# A minibinder against a Listeria grayi ABM domain-containing protein

Target, the ABM domain-containing protein from Listeria grayi: MDAVFGLLTNFHTKPEDQEKLAEILLRAAEALEDYQTCLQYQVILNANDREVVSVLEVWTDKGHHEASLENPATVEAINEARSLILSVERQKEFDFIGGKGI

Starting minibinder, 67 residues: QNRLVFPLDNMEDQREEFERIFSPEEIERFREILGDEDDENFMFYMMFRFMDRMADEMERERRRRQQ

The predicted pose of the binder on its target:
Amino acid sequence: MDAVFGLLTNFHTKPEDQEKLAEILLRAAEALEDYQTCLQYQVILNANDREVVSVLEVWTDKGHHEASLENPATVEAINEARSLILSVERQKEFDFIGGKGI
Amino acid sequence: QNRLVFPLDNMEDQREEFERIFSPEEIERFREILGDEDDENFMFYMMFRFMDRMADEMERERRRRQQ
Repeated sequence: MDAVFGLLTNFHTKPEDQEKLAEILLRAAEALEDYQTCLQYQVILNANDREVVSVLEVWTDKGHHEASLENPATVEAINEARSLILSVERQKEFDFIGGKGI
Repeated sequence: QNRLVFPLDNMEDQREEFERIFSPEEIERFREILGDEDDENFMFYMMFRFMDRMADEMERERRRRQQ
């Protein structure tokens, strides 16, 4: 399997905003449904931190991920999320080399 | 390690870094994508583009030979 581009981003929120942010990010994931180059877009709640929502993304390459940021629906989700976010941490970019996933 | 953290309460200090990393043409494209968004929304969008670019650009620049 060829290596593909992965990234993990943590969004810090107030506890009362965690679910709202997760809902916005899930809509961003839906906007990517037709992107065959997006292999995974997973919204993750941190069991040890109620003030964080994480997103794991896997793309066929970084260029397709970057191009998706020009998608109006994605831009709208980013702008809608801004007021809920206190800080953003890009924890890592990595090569996804395989595994179980549907 | 490519860990980047951006607190959103002091983004003005980051404008010069964003403008160093992105070409003027790229910045103009970002403004076109956003339309008439205010400066805070623009800086937030720039932060997203910067996070994607920074880890790759820093590693690539570290390895790139001077020409």

The site combined a target strand, L86 to E93, with a helical surface running from K62 to R82. The binder laid a short strand alongside the target's, pairing the backbones of its L4, F6 and neighbouring loop residue L8 with target R90, V88 and L86. Its third helix covered the hydrophobic surface around target L69, I78 and V88, flanked by salt bridges from binder E40 to target R82 and binder D52 to target R90. All structures and binding changes here were computational predictions, not measurements.

1. L8->V/F48->L scored above the starting design and became the baseline. Binder V8 kept leucine's contacts with target I85 and L86, including the backbone hydrogen bond to L86. On the third helix, L48 stayed against target I78 but exchanged F11 for V88, which binder F44 now reached too. The smaller residue at 48 may have let the helix settle against the target strand, although neither mutation was tested alone.

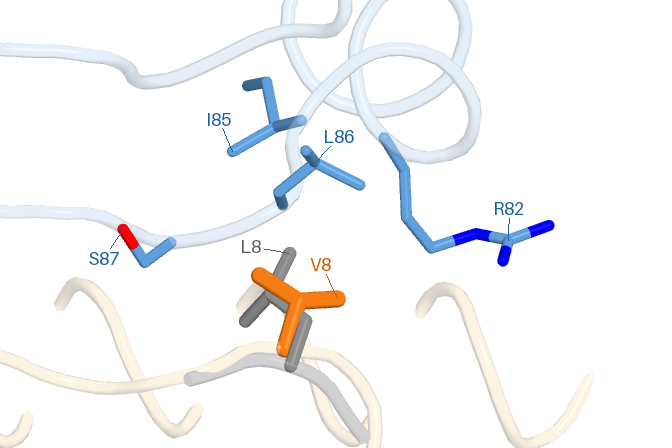
L8->V beside target R82, I85, L86 and S87, with the old side chain gray, the new one orange and target residues blue. Here and below, any dashes link polar atoms that lie close in one sampled model; the discussion ignores those that don't recur across predictions.

2. R3->S/F6->L was predicted to be tolerated, with no clear gain, so the baseline stayed. In the binder's opening loop, serine replaced the salt bridge to target E89 with a hydrogen bond and also touched Q91, perhaps a fair exchange. Binder position 6 bonded to target V88 through its backbone, which leucine did just as phenylalanine had.

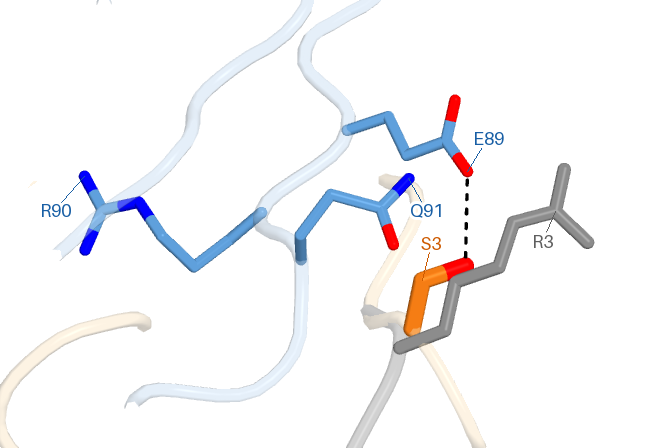
R3->S beside target E89, R90 and Q91.

3. L4->F/I33->H/Y45->F was expected to hurt and was dropped. The variant could not be placed reliably, leaving only the old contacts to interpret. Binder L4 had paired with target R90, I33 on the second helix had leaned on target E70, and Y45 had covered target L69 and I78 while hydrogen bonding to the L69 backbone. Losing the tyrosine hydroxyl was one plausible cost among the three changes.

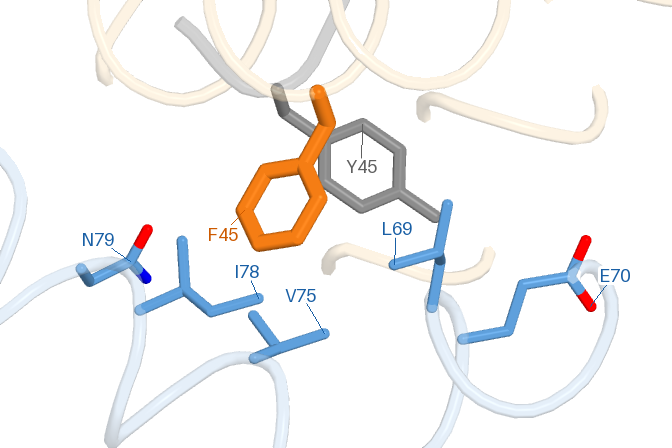
Y45->F among target L69, E70, V75, I78 and N79.

4. L34->F/M47->L/L48->N scored far below the baseline, again without a dependable binding geometry. Binder L34 had only grazed target V75 and N79, whereas M47 and L48 both rested on target V88, with L48 also meeting I78. I suspect the asparagine, since an amide is costly to bury without hydrogen-bond partners, but the other mutations could have contributed.

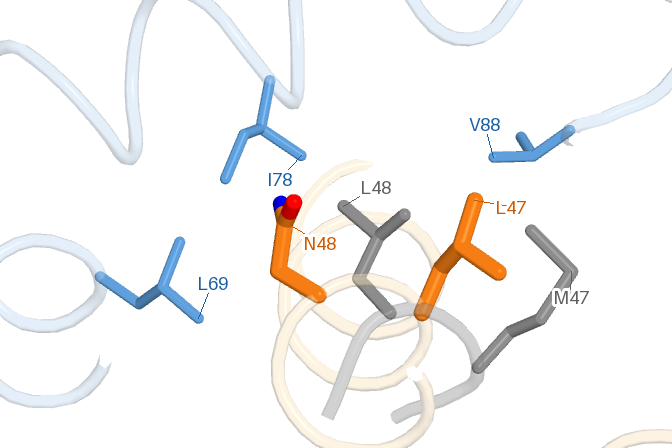
L48->N and M47->L near target L69, I78 and V88, with the variant overlaid on the earlier pose.

5. N2->Q/L34->P/R49->Q was predicted to destabilize the complex. Binder position 2 remained peripheral, while Q49 gave up most of arginine's contact with target L69. Binder P34 gained a backbone hydrogen bond to target N79 as binder E37 lost its own bond there, and binder D38 formed a salt bridge with target R82. Proline may have distorted the second helix and adjoining loop, at a cost the new contacts did not repay.

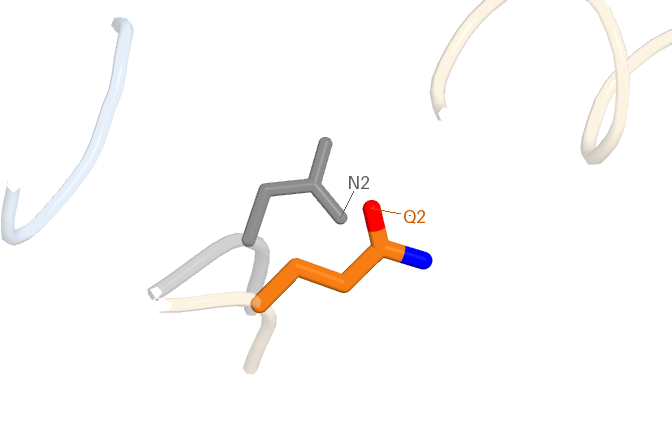
N2->Q, with no target residue near enough to draw.

6. R3->K/E37->D scored about level with the baseline and was not kept. Both mutations preserved charge and partner: binder K3 still formed a salt bridge with target E89, and loop residue D37 still hydrogen bonded to target N79. These contacts appeared to accommodate a modest change in reach.

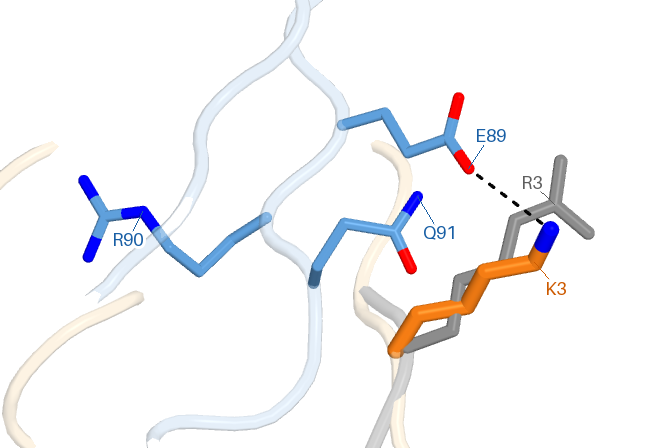
R3->K beside target E89, R90 and Q91.

7. F6->L/A55->M was expected to help, and both mutations entered the baseline. Binder L6 retained the backbone bond to target V88. On the third helix, alanine had touched only target E93, while the longer, flexible methionine also lay against R90, whose side chain offers a nonpolar stem. That made M55 the likelier contributor, particularly as F6->L had been part of the neutral variant 2.

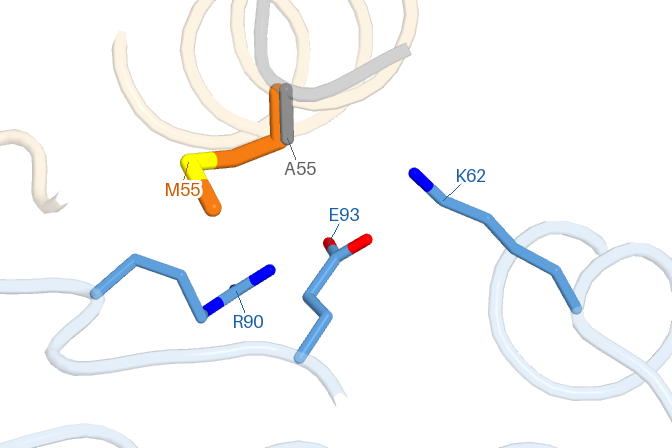
A55->M near target K62, R90 and E93.

8. R3->Y/V8->Y was predicted to be severely damaging. Binder Y3 touched target E89 but could not replace the salt bridge. Y8 lost valine's hold on target I85 and L86, backbone bond included, and binder M47 and L48 both came away from target V88. Since losing that salt bridge had been tolerated in variant 2, a ring too bulky for position 8 seemed the better explanation.

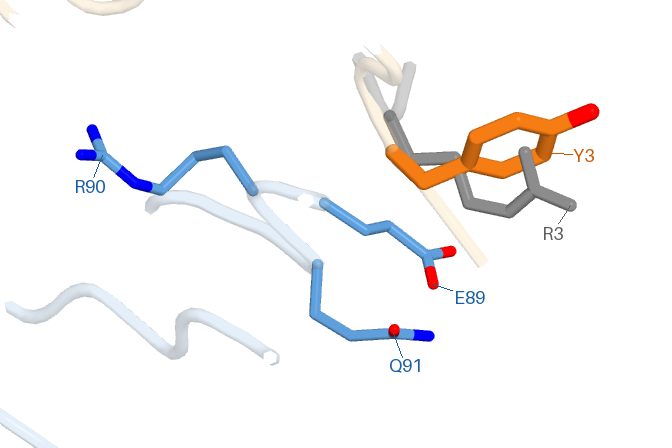
R3->Y beside target E89, R90 and Q91.

9. L6->N/R29->E scored far below the baseline. The binder strand slipped by two residues, so that N2, L4 and N6 now paired with target R90, V88 and L86. Asparagine also hydrogen bonded to the backbone of target R82 and I85, possibly encouraging the shift. On the second helix, reversing the charge at 29 removed a salt bridge to target E70, so either mutation could have been costly.

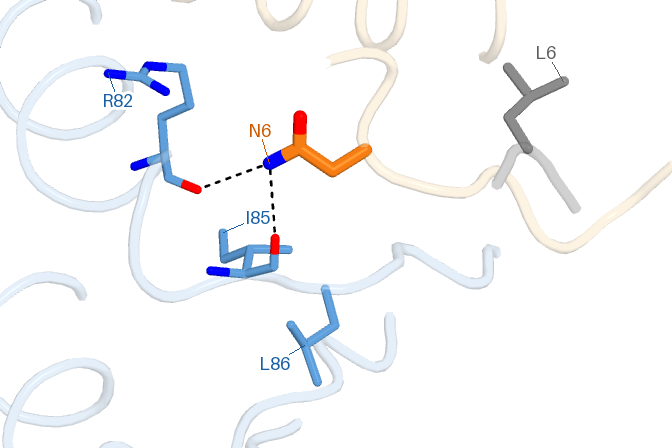
L6->N near target R82, I85 and L86, with the old binder overlaid on the new pose.

10. V5->M/M51->F was expected to hurt badly. Both positions kept their partners, target E89 for the strand residue and target V88 and R90 for the helix residue. Elsewhere, binder L48 lost target V88 and binder M55 gained target K92. A rigid ring at 51 might have nudged the helix aside, but these modest contact changes did not explain so large a drop.

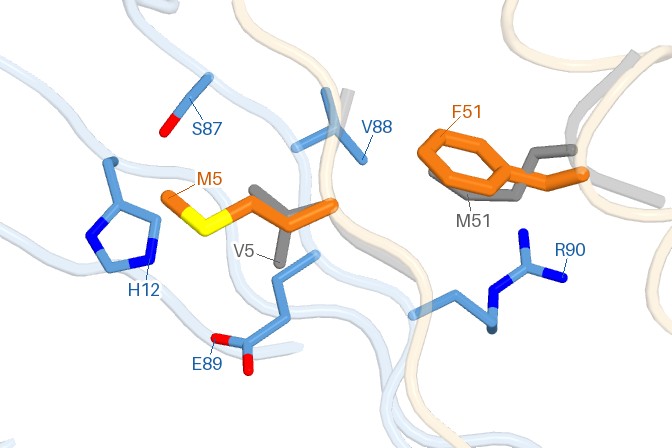
M51->F and V5->M with target H12, S87, V88, E89 and R90.

11. L6->R/I33->L was predicted to destabilize the complex greatly. Binder L33 stayed against target E70, but the strand pairing came apart: positions 4 and 6 lost their backbone bonds, R3 its salt bridge and V5 its contact with target E89. New helix contacts with target R82 and E70 did not compensate. Together with variant 9, this suggested that position 6 needed a hydrophobic side chain to hold the strand in place, even though its bond to the target ran through the backbone.

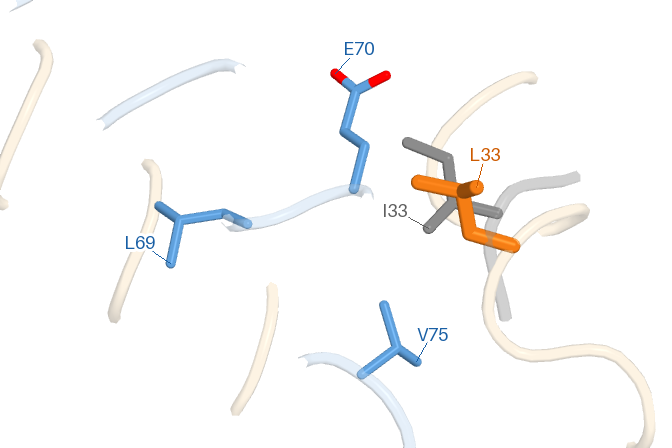
I33->L beside target L69, E70 and V75.

12. M43->L/E57->V/E59->R was predicted to be advantageous and became the baseline. All three sat on the third helix, where 43 and 57 made no persistent target contact before or after. Binder R59 gained a salt bridge to target E93, despite also approaching the positive target K62. Replacing an acid with a long basic side chain near E93 plausibly helped, though the other two mutations might have acted through the binder's own fold.

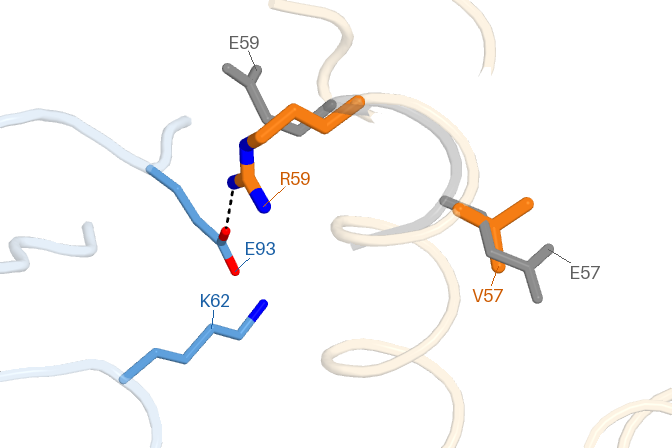
E59->R and E57->V with target K62 and E93.

13. N10->E/D52->N scored below the new baseline. Binder loop position 10 had no lasting target contact either way. D52 had formed a salt bridge with target R90 and hydrogen bonds with H65 and K62, while lying close to the acidic E66 and E93. Neutral asparagine hydrogen bonded to target E66 and R90 instead. Relief from repulsion apparently did not make up for the lost network.

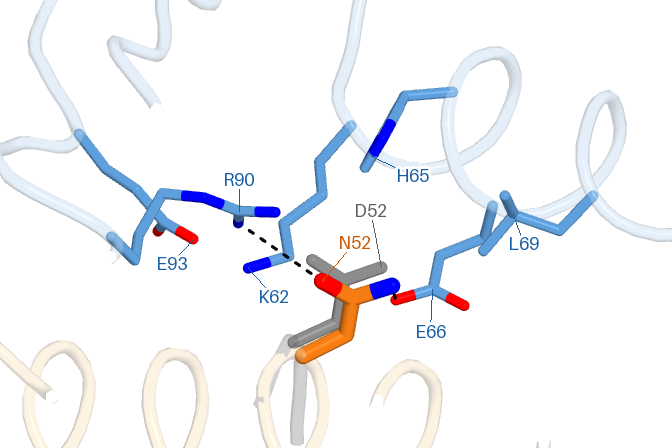
D52->N among target K62, H65, E66, L69, R90 and E93.

14. N2->Q/L34->P/D52->N was predicted to be highly damaging. No trustworthy arrangement of the complex emerged, so the new contacts were unknown. The variant combined a proline in the binder's second helix with loss of the charge facing target R90, and those liabilities may have added up.

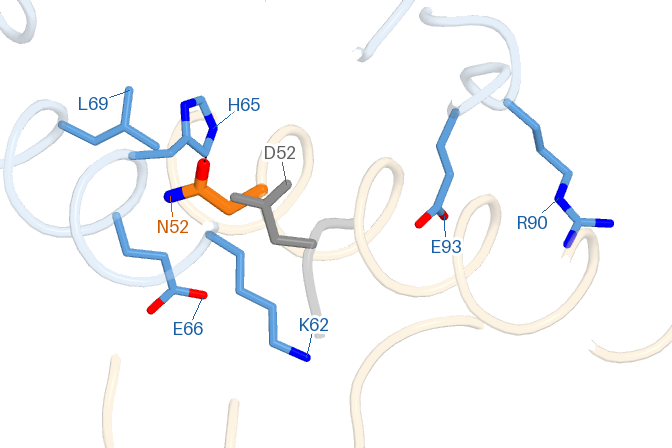
D52->N with target K62, H65, R90 and their neighbours.

15. N2->Q/D52->N scored far below the baseline. Binder Q2 merely brushed target Q91, while N52 again traded aspartate's network for hydrogen bonds to target E66 and R90. A large loss therefore did not require the proline, although the contacts left it unclear why this pair fared worse than variant 13.

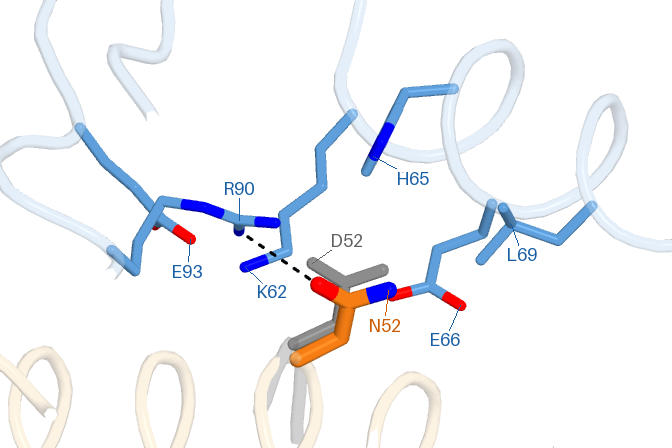
D52->N near target residues including E66 and R90.

16. N2->Q/D52->N/R62->E was expected to hurt substantially. Binder Q2 added a backbone bond to target K92, which binder E62, late in the third helix, only skimmed. N52 again lacked the salt bridge, while binder Y45 and M51 lost their packing against target L69 and E89, respectively. Extra pairing at the strand's end seemed unable to offset a less well seated helix.

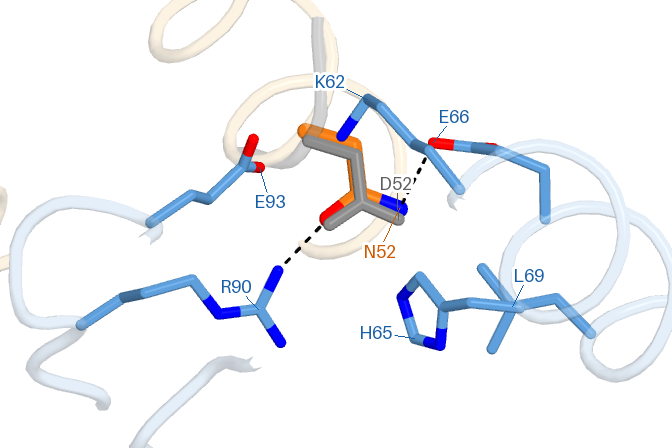
D52->N with nearby target residues including H65, L69 and R90.

17. N2->Q/Q14->M/D52->N was predicted to destabilize the complex markedly. Neither binder Q2 nor M14, on the first helix, engaged the target consistently. N52 was left with just a hydrogen bond to target R90, and binder M51 lost target E89. Every variant carrying D52->N had scored below the baseline, which implicated that mutation, although it never appeared alone and the largest losses among them also carried N2->Q.

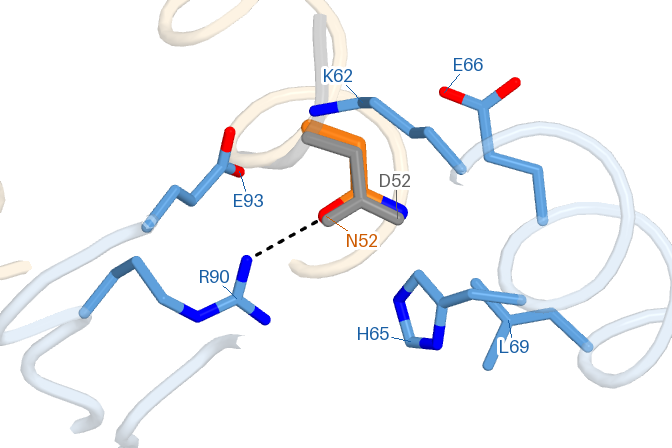
D52->N with surrounding target residues including K62, R90 and E93.

The best design was variant 12, which scored far above the start and had a confidently predicted interface. It carried F6->L/L8->V/M43->L/F48->L/A55->M/E57->V/E59->R.

Final sequence: QNRLVLPVDNMEDQREEFERIFSPEEIERFREILGDEDDENFLFYMMLRFMDRMMDVMRRERRRRQQ

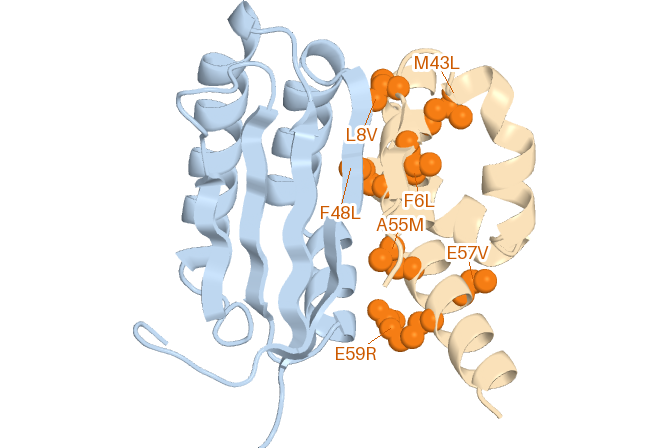
The final complex, with the target pale blue, the binder pale orange and side chains that differ from the start as orange spheres.

The predictions favored a binder that paired positions 4, 6 and 8 with the backbone of target R90, V88 and L86. That went with a hydrophobic residue at 6, leucine or phenylalanine, and a compact aliphatic one at 8, while position 3 accepted arginine, lysine or serine opposite target E89. On the third helix, they favored F44, Y45, M47, L48 and M51 over the target's L69, I78 and V88 patch, with methionine at 55 reaching target R90. Complementary charges surrounded this core: binder R29, E40, D52 and R59 faced target E70, R82, R90 and E93, respectively. Because mutations came in groups, the individual warnings remained inferences, but the predictions argued against polar residues at binder positions 6 and 48, aromatic rings at 8 and 51, proline at 34 and, most repeatedly, asparagine in place of D52.